Designing a Minibinder for the Phosphorelay Protein LuxU

The binder covers a helical surface of Vibrio LuxU, where nonpolar side chains lie among acidic residues, serines and histidines. It is a 64-residue minibinder that meets this surface mainly through its first and third helices.

Target sequence: MREWINQSQIDVLAKEIGAENIPLLLNIFVDELNAYQRRLRSEPHANQREYLQEISHALKSSAASFGAERLRGKAIELDRLAHTDLTFDLAYEVEQMLELLGQTHQRYLQLVD

Starting binder sequence: MSRREERRIRFDRDRFDDQRRRLRRKLRERPERTGESEEEFREVKERILRVLARRFFAALADLL

Folding the sequences together gives this model.
């Protein structure tokens, strides 16, 4: 089972930018997660597939960089499915991504606070 | 280039631009800036921007 936060990756970032600057960088990630969650919830049904695919592609790099391993795994999965025309339960996948975005957002927000 | 690729490139660019703006704002709003030199401010900004840019280029490379 993947962890929510890979602390080793946070430590790598801290070495790169200085530990005192980590809250600043993490807040940028927190804002990104919040924005995706809010828009995915409000996006009209006709546009949900496209938006889900866009954020899944973006999250492959963002989640990896910040150590959000569960979110990273889902983003990789959804990005691969987007390159196929295989059966894709959009309502289910939207709900799964919303859950992961919310849980990850909550945990990183607590880490910054 | 396909419409999907064009849309993803635009999404990645807009994300990077937004994060650069947020970084600049957050740096200006830091409560402990007293005593921080212009050079120190620039160095912190550049280090964090390098992290954000690396993510942008990784996303672009994965697409292309």
């Amino acid at each position: 089972m993947r962890e929510w936060i890979n602390q080793s990756q946070i430590d790598v970032l801290a070495k790169e930018i200085g530990a005192e600057n980590i809250p600043l960088l993490l807040n940028i990630f927190v804002d990104e997660l919040n924005a995706y969650q809010r828009r995915l919830r409000s996006e009209p049904h006709a546009n949900q597939r496209e938006y889900l695919q866009e954020i899944s592609h973006a999250l492959k790099s963002s989640a990896a960089s910040f150590g959000a391993e569960r979110l990273r795994g889902k983003a990789i999965e959804l990005d691969r499915l987007a390159h196929t025309d295989l059966t894709f339960d959009l309502a289910y996948e939207v709900e799964q991504m919303l859950e992961l975005l919310g849980q990850t957002h909550q945990r990183y927000l607590q880490l910054v606070d | 280039m396909s419409r999907r690729e064009e849309r993803r490139i635009r999404f990645d660019r807009d994300r990077f631009d937004d994060q650069r703006r947020r970084l600049r704002r957050k740096l200006r709003e830091r409560p402990e800036r007293t005593g921080e030199s212009e050079e120190e401010f620039r160095e912190v900004k550049e280090r964090i921007l390098r992290v954000l840019a690396r993510r942008f280029f990784a996303a672009l490379a994965d697409l292309l």

All structures and binding effects here are model predictions, and experiments might show otherwise. Each variant is made by editing the reference, the best binder so far, and is compared with it. Edits always name binder residues.

1. For the Arg47Lys + Ala59Gln variant, predicted affinity falls. In helix 3, Lys47 packs on target Ile17 as arginine did, but Gln59 loses alanine's backbone hydrogen bond to target His57. Nearby, binder Arg55 loses its links to target Glu32 and Ser62, suggesting that the larger glutamine disturbs this end of the helix.

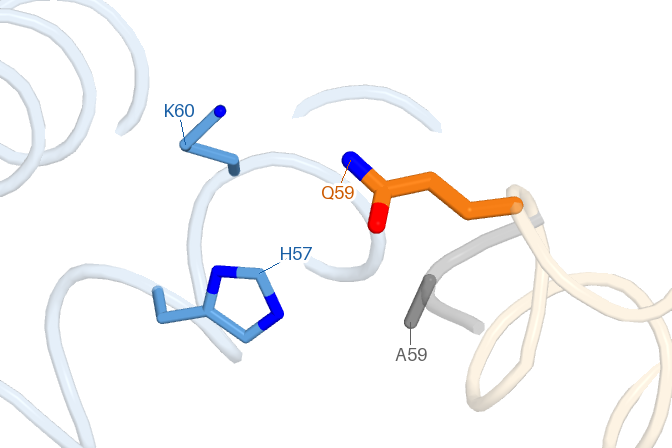
Ala59Gln near target His57 and Lys60, with the old binder laid onto the new pose, the old side chain gray, the new one orange and target residues blue. The close-ups each come from a single predicted structure, whose polar contacts are dashed; the description keeps to bonds found in a majority of the models.

2. Gln19Arg + Val44Asn strongly disfavors binding in the model. In helix 1, Arg19 still packs on target Ile28 but replaces glutamine's hydrogen bond to target Glu32 with packing alone. In helix 3, Asn44 only grazes target Asn21, against which valine rested. Either edit could be responsible.

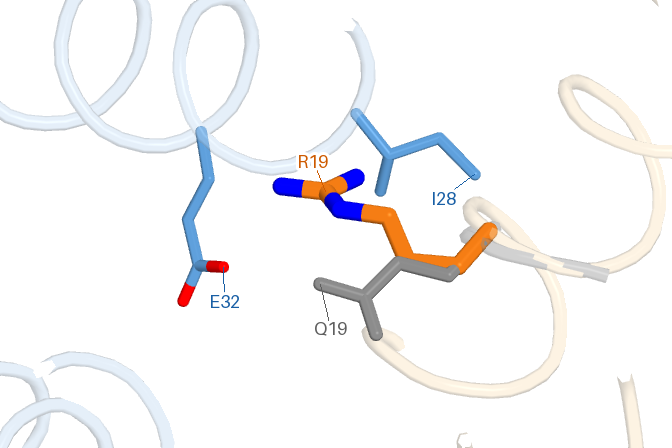
Gln19Arg with target Ile28 and Glu32.

3. With Arg4Glu + Arg55Ile + Ala59Gln, the prediction is much weaker binding. Glu4, early in helix 1, loses arginine's hydrogen bond to target His83, and Gln59 scarcely reaches target His57. Ile55 still packs on target Ser62, Ser65 and Phe66, and its backbone bonds to target Ser61, but it cannot form arginine's salt bridge with target Glu32.

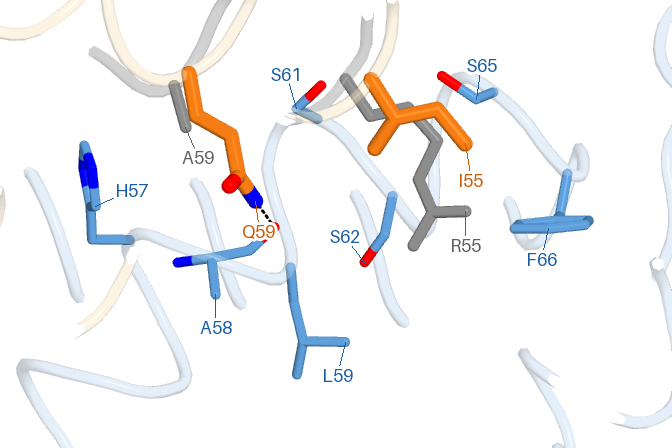
Arg55Ile and Ala59Gln with target His57, Ser61, Ser62, Ser65 and Phe66.

4. Incorporating Arg8Leu + Arg47Lys is expected to boost affinity. In helix 1, Leu8 gives up a salt bridge with target Asp79 but keeps the packing on target His57 and extends it to Glu54. Lys47 stays on target Ile17. Compact nonpolar packing may be worth more here than an exposed ion pair, although neither edit is tested alone. This variant becomes the reference.

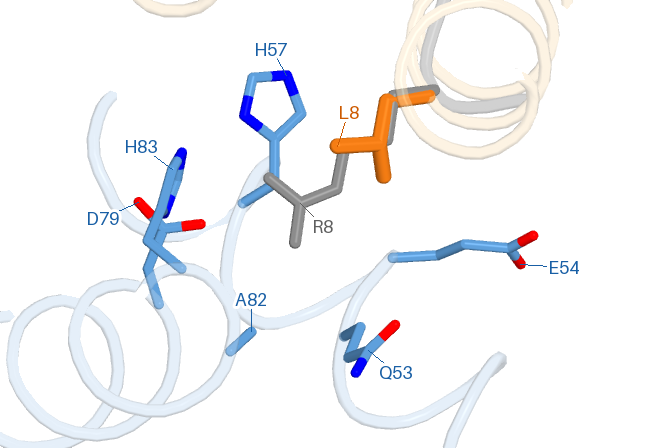
Arg8Leu with target Glu54, His57 and Asp79.

5. Following Arg24Glu + Arg25Glu + Val44Asn, predicted binding is enhanced. Asn44 packs on target Asn21, as valine did, and its amide adds a hydrogen bond, while binder Arg30 gains one to the same residue. Positions 24 and 25 in helix 1 make no lasting target contact before or after, so any contribution is probably indirect, perhaps by easing repulsion within an arginine-rich helix. All three edits pass into the new reference.

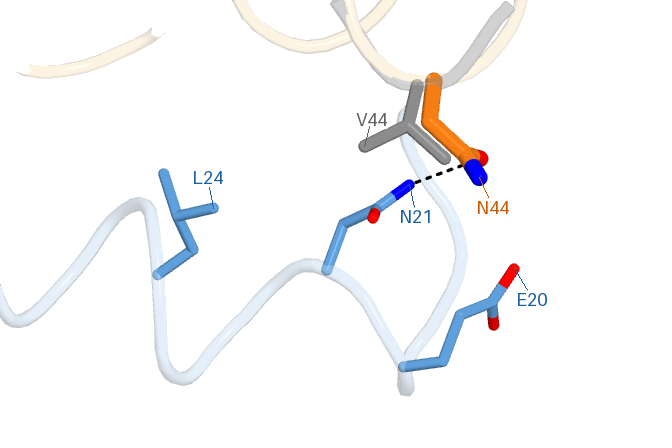
Val44Asn with target Glu20, Asn21 and Leu24.

6. For Asp12Leu + Lys26Arg + Arg30Lys, computed affinity drops, and the reference stands. Leu12 packs on target His57 and Ala58 but lacks aspartate's hydrogen bond to the histidine. Arg26 keeps the salt bridge with target Asp31 while losing lysine's packing on target Leu24 and Ile28. In the loop, Lys30 trades a hydrogen bond to target Asn21 for packing on Leu24. Even swaps that preserve charge can alter contacts.

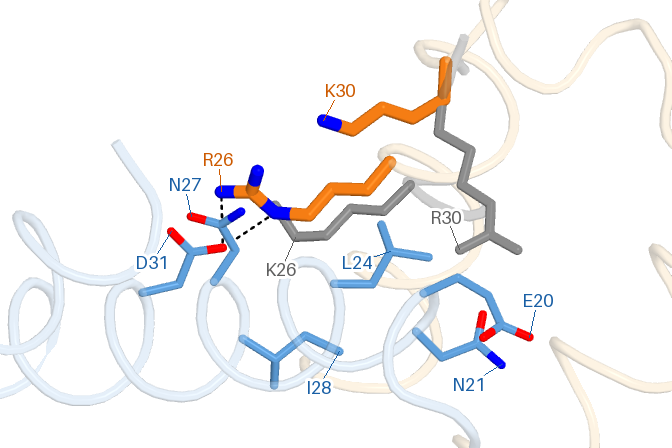
Lys26Arg and Arg30Lys with target Asn21, Leu24, Asn27, Ile28 and Asp31.

7. Arg55Ile + Ala59Gln is predicted to weigh heavily against binding. Ile55 again forfeits the salt bridge with target Glu32 and the hydrogen bond to target Ser62. Gln59 packs on target Lys60, whereas alanine only brushed target His57 and Ser61. The added packing apparently cannot replace the lost polar links.

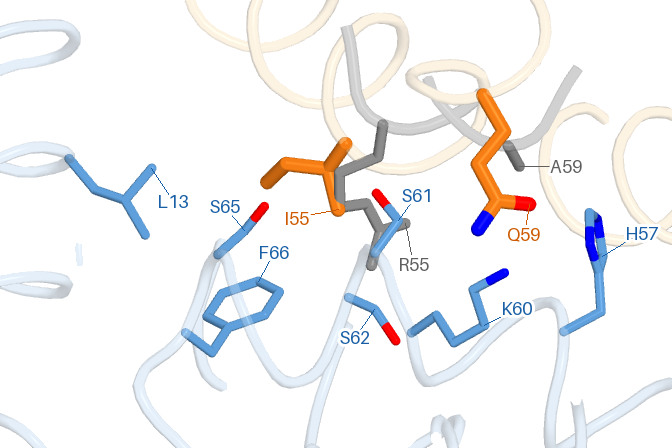
Arg55Ile and Ala59Gln with target His57, Lys60, Ser61, Ser62, Ser65 and Phe66.

8. The prediction for Gln19Arg + Ala59Gln is a large reduction in binding. Arg19 again lies against target Glu32 without glutamine's hydrogen bond, and Gln59 makes little contact. Binder Arg15 and Arg55 already pair with that glutamate, so another arginine may crowd the site.

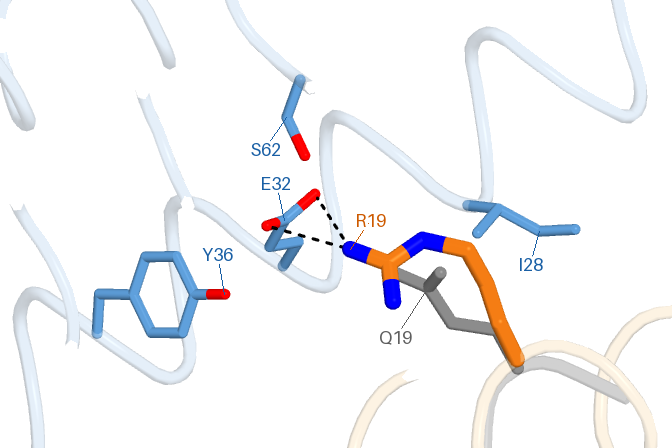
Gln19Arg with target Ile28, Glu32, Tyr36 and Ser62.

9. Introducing Arg22Leu + Ala59Gln is expected to cut affinity sharply. In helix 1, Leu22 exchanges a salt bridge with target Asp31 for packing on Asp31 and Ile28. Gln59 now hydrogen-bonds to target Ser61 and the backbone of His57 and Ala58, but binder Arg15 loses its own bond to Ser61. The new bonds may come at the expense of an established one.

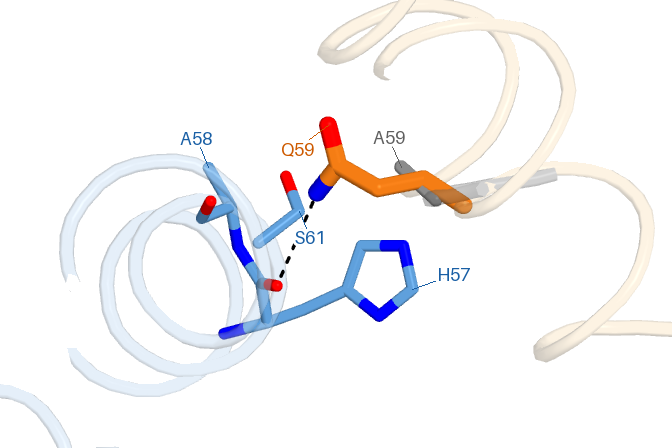
Ala59Gln with target His57, Ala58 and Ser61.

10. After Asp18Glu + Ala59Gln, modelled binding is greatly reduced. Neither acid at position 18 in helix 1 holds a target contact, which casts suspicion on Gln59. It bonds to target Ser61 and the His57 backbone, while binder Arg15 loses its bonds to target Ser61 and the Ala58 backbone. Glutamine fares poorly whether or not it finds partners, suggesting that position 59 needs a small residue.

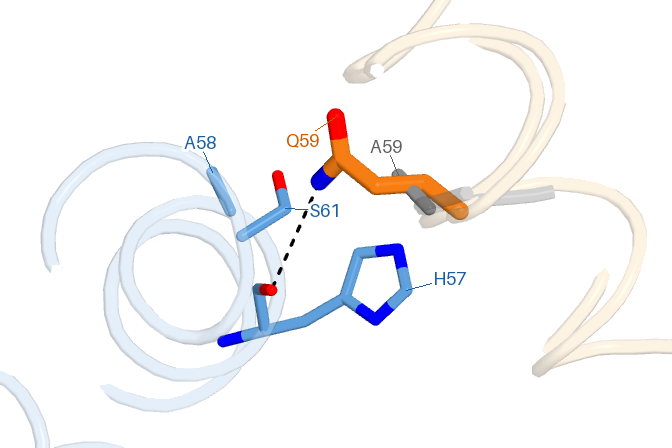
Ala59Gln beside target His57, Ala58 and Ser61.

11. For Arg7Lys + Leu8Lys + Arg15Ile, all in helix 1, predicted affinity declines. Lys7 forms a salt bridge with target Glu50 but loses arginine's links to target Gln53 and Glu54. Lys8 restores the salt bridge with target Asp79 and leaves Glu54. Ile15 packs on target Tyr36 but abandons arginine's polar network with target Glu32, Ala58, Ser61 and Ser62, a plausible source of the decline.

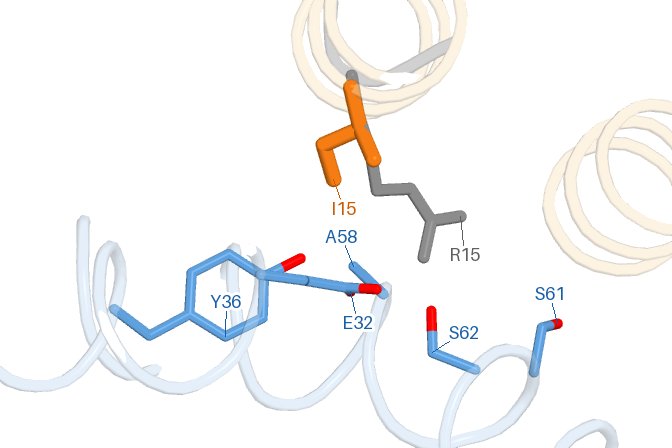
Arg15Ile with target Glu32, Tyr36, Ala58, Ser61 and Ser62.

12. Arg7Leu + Leu8Met + Arg55Lys markedly disfavors predicted binding. Leu7 loses arginine's polar links and only skims target Glu50, while Met8 retains leucine's packing and adds target Gln53. Lys55 still bonds to target Ser62 but misses Glu32. Positive charge alone therefore seems insufficient at position 55, where arginine's longer reach may matter.

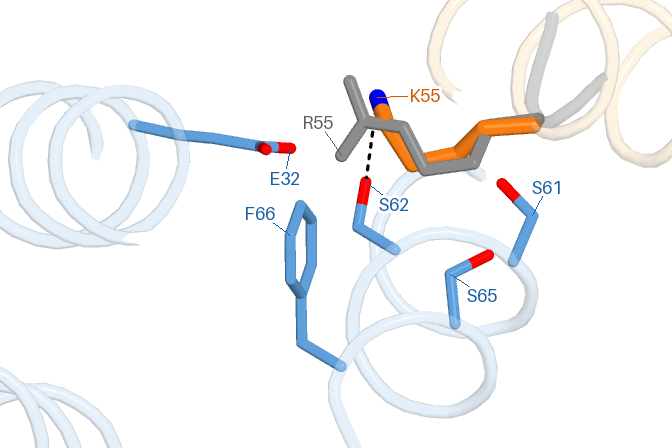
Arg55Lys with target Glu32, Ser61, Ser62, Ser65 and Phe66.

13. With Arg4Glu + Arg55Ile, the model calls for weaker binding. Glu4 leaves target Asp79 and His83 and bonds to Gln53 instead, as might be expected of an acid repelled by aspartate. Ile55 keeps its packing but again lacks the link to target Glu32. Both edits remove a salt bridge, and their costs cannot be separated.

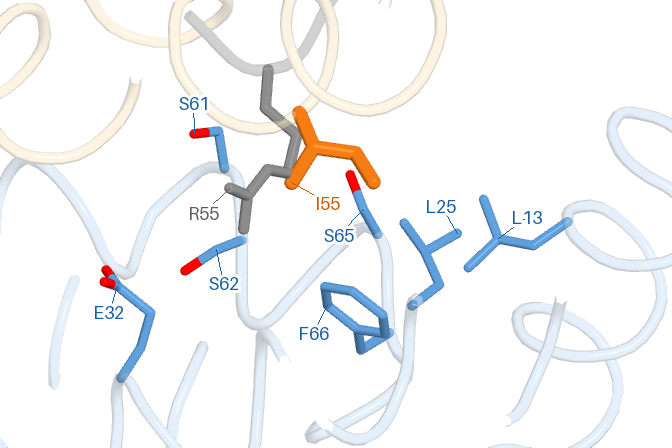
Arg55Ile with target Glu32, Ser61, Ser62, Ser65 and Phe66.

14. Incorporating Lys26Tyr + Ala59Leu + Asp62Tyr is predicted to lower affinity substantially. Tyr26 retains only the packing on target Leu24, losing the salt bridge with Asp31, and Leu59 hardly engages the target. Late in helix 3, Tyr62 removes a like-charge approach to target Asp79 but also the salt bridge with target Lys60. The aromatic rings seem to offer little in return for the lost charges.

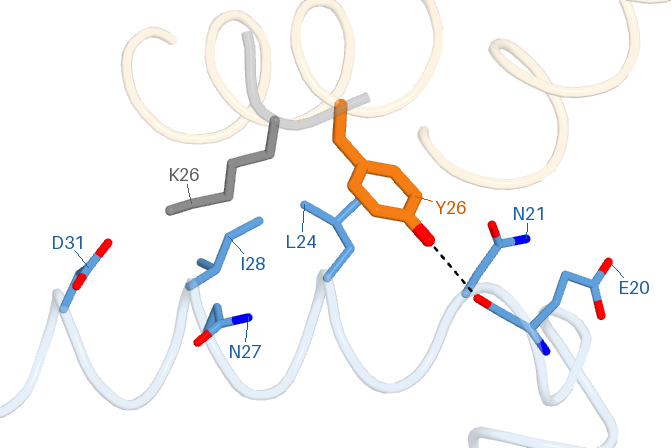
Lys26Tyr with target Leu24, Asn27, Ile28 and Asp31.

15. Following Gln19Arg + Arg55Ile, computed binding is far weaker. Position 19 loses its hydrogen bond to target Glu32, and position 55 loses its salt bridge with the same residue. Arg19 merely packs there, so supplying the positive charge from the other helix does not appear to compensate.

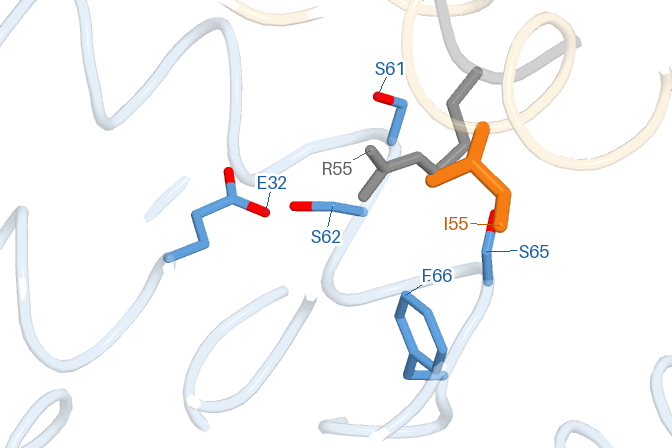
Arg55Ile beside target Glu32, Ser61, Ser62, Ser65 and Phe66.

16. For Arg15Ala + Lys26Tyr, predicted affinity falls steeply. The model cannot place this variant reliably, so its contacts are unknown. In the reference, Arg15 and Lys26 tie separate stretches of helix 1 to target Glu32 and Asp31, respectively, and removing both may leave the helix poorly anchored.

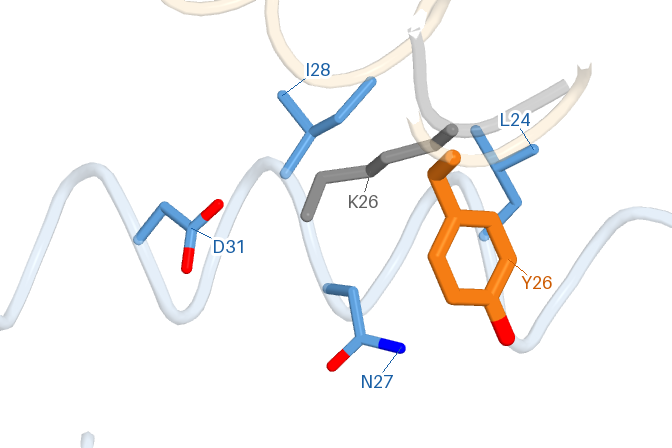
Lys26Tyr with target Leu24, Asn27, Ile28 and Asp31, the variant laid onto the earlier design's pose.

17. Arg4Glu + Gln19Arg + Phe41Arg strongly disfavors modelled binding. Glu4 again trades target Asp79 and His83 for Gln53. Position 41 in helix 3 has no persistent target contact, though losing phenylalanine could affect the binder's fold. This time Arg19 does form a salt bridge with target Glu32, yet binder Arg15 loses target Ser61. Crowding may thus explain the poor results with Arg19 better than a missing bond does.

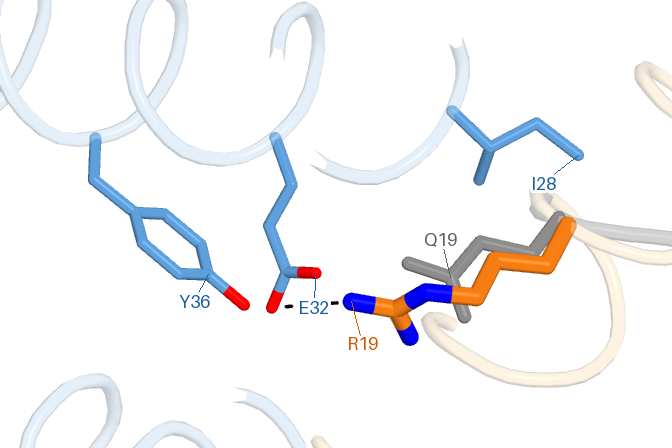
Gln19Arg with target Ile28, Glu32 and Tyr36.

The best design is variant 5, which carries Arg8Leu + Arg24Glu + Arg25Glu + Val44Asn + Arg47Lys. It is predicted to bind far better than the starting binder, and its interface is modelled with confidence.

Final binder sequence: MSRREERLIRFDRDRFDDQRRRLEEKLRERPERTGESEEEFRENKEKILRVLARRFFAALADLL

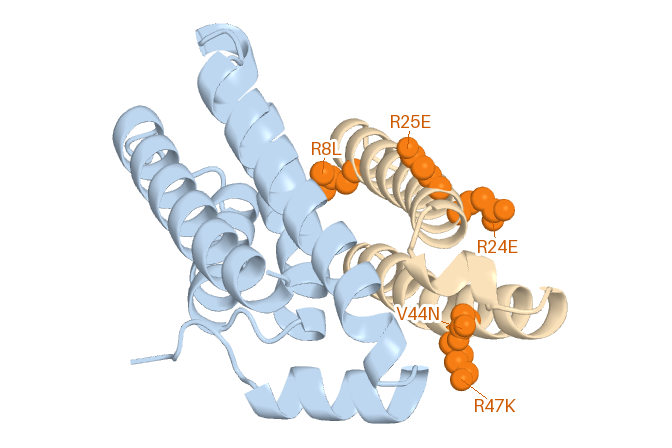
The final complex, with the target pale blue, the binder pale orange and the side chains that differ from the start as orange spheres.

The predictions favor a binder that answers the target's acidic residues with well-placed positive charges, although the edits come in groups and single-position preferences remain inferences. At the center, binder Arg15 and Arg55 pair with target Glu32 and bond to neighboring serines, with a neutral Gln19 alongside. Binder Arg22 and Lys26 meet target Asp31, while Arg4 and Arg7 meet target Asp79 and Glu54. Binder Asp12 and Asp62 complement target His57 and Lys60.

The favored packing puts a compact leucine at binder position 8, against target Glu54 and His57. The unedited binder residues Phe11, Ile48, Val51 and Leu52 supply further nonpolar contact, Phe11 at target Tyr36 and Tyr51 and the others around target Leu24, Leu25 and Ile28. An amide at binder position 44 appears to suit target Asn21. The predictions argue against enlarging binder Ala59, placing arginine at position 19, reversing the charge at position 4, or replacing Arg15, Lys26 or Arg55, even with another basic residue in the last two cases.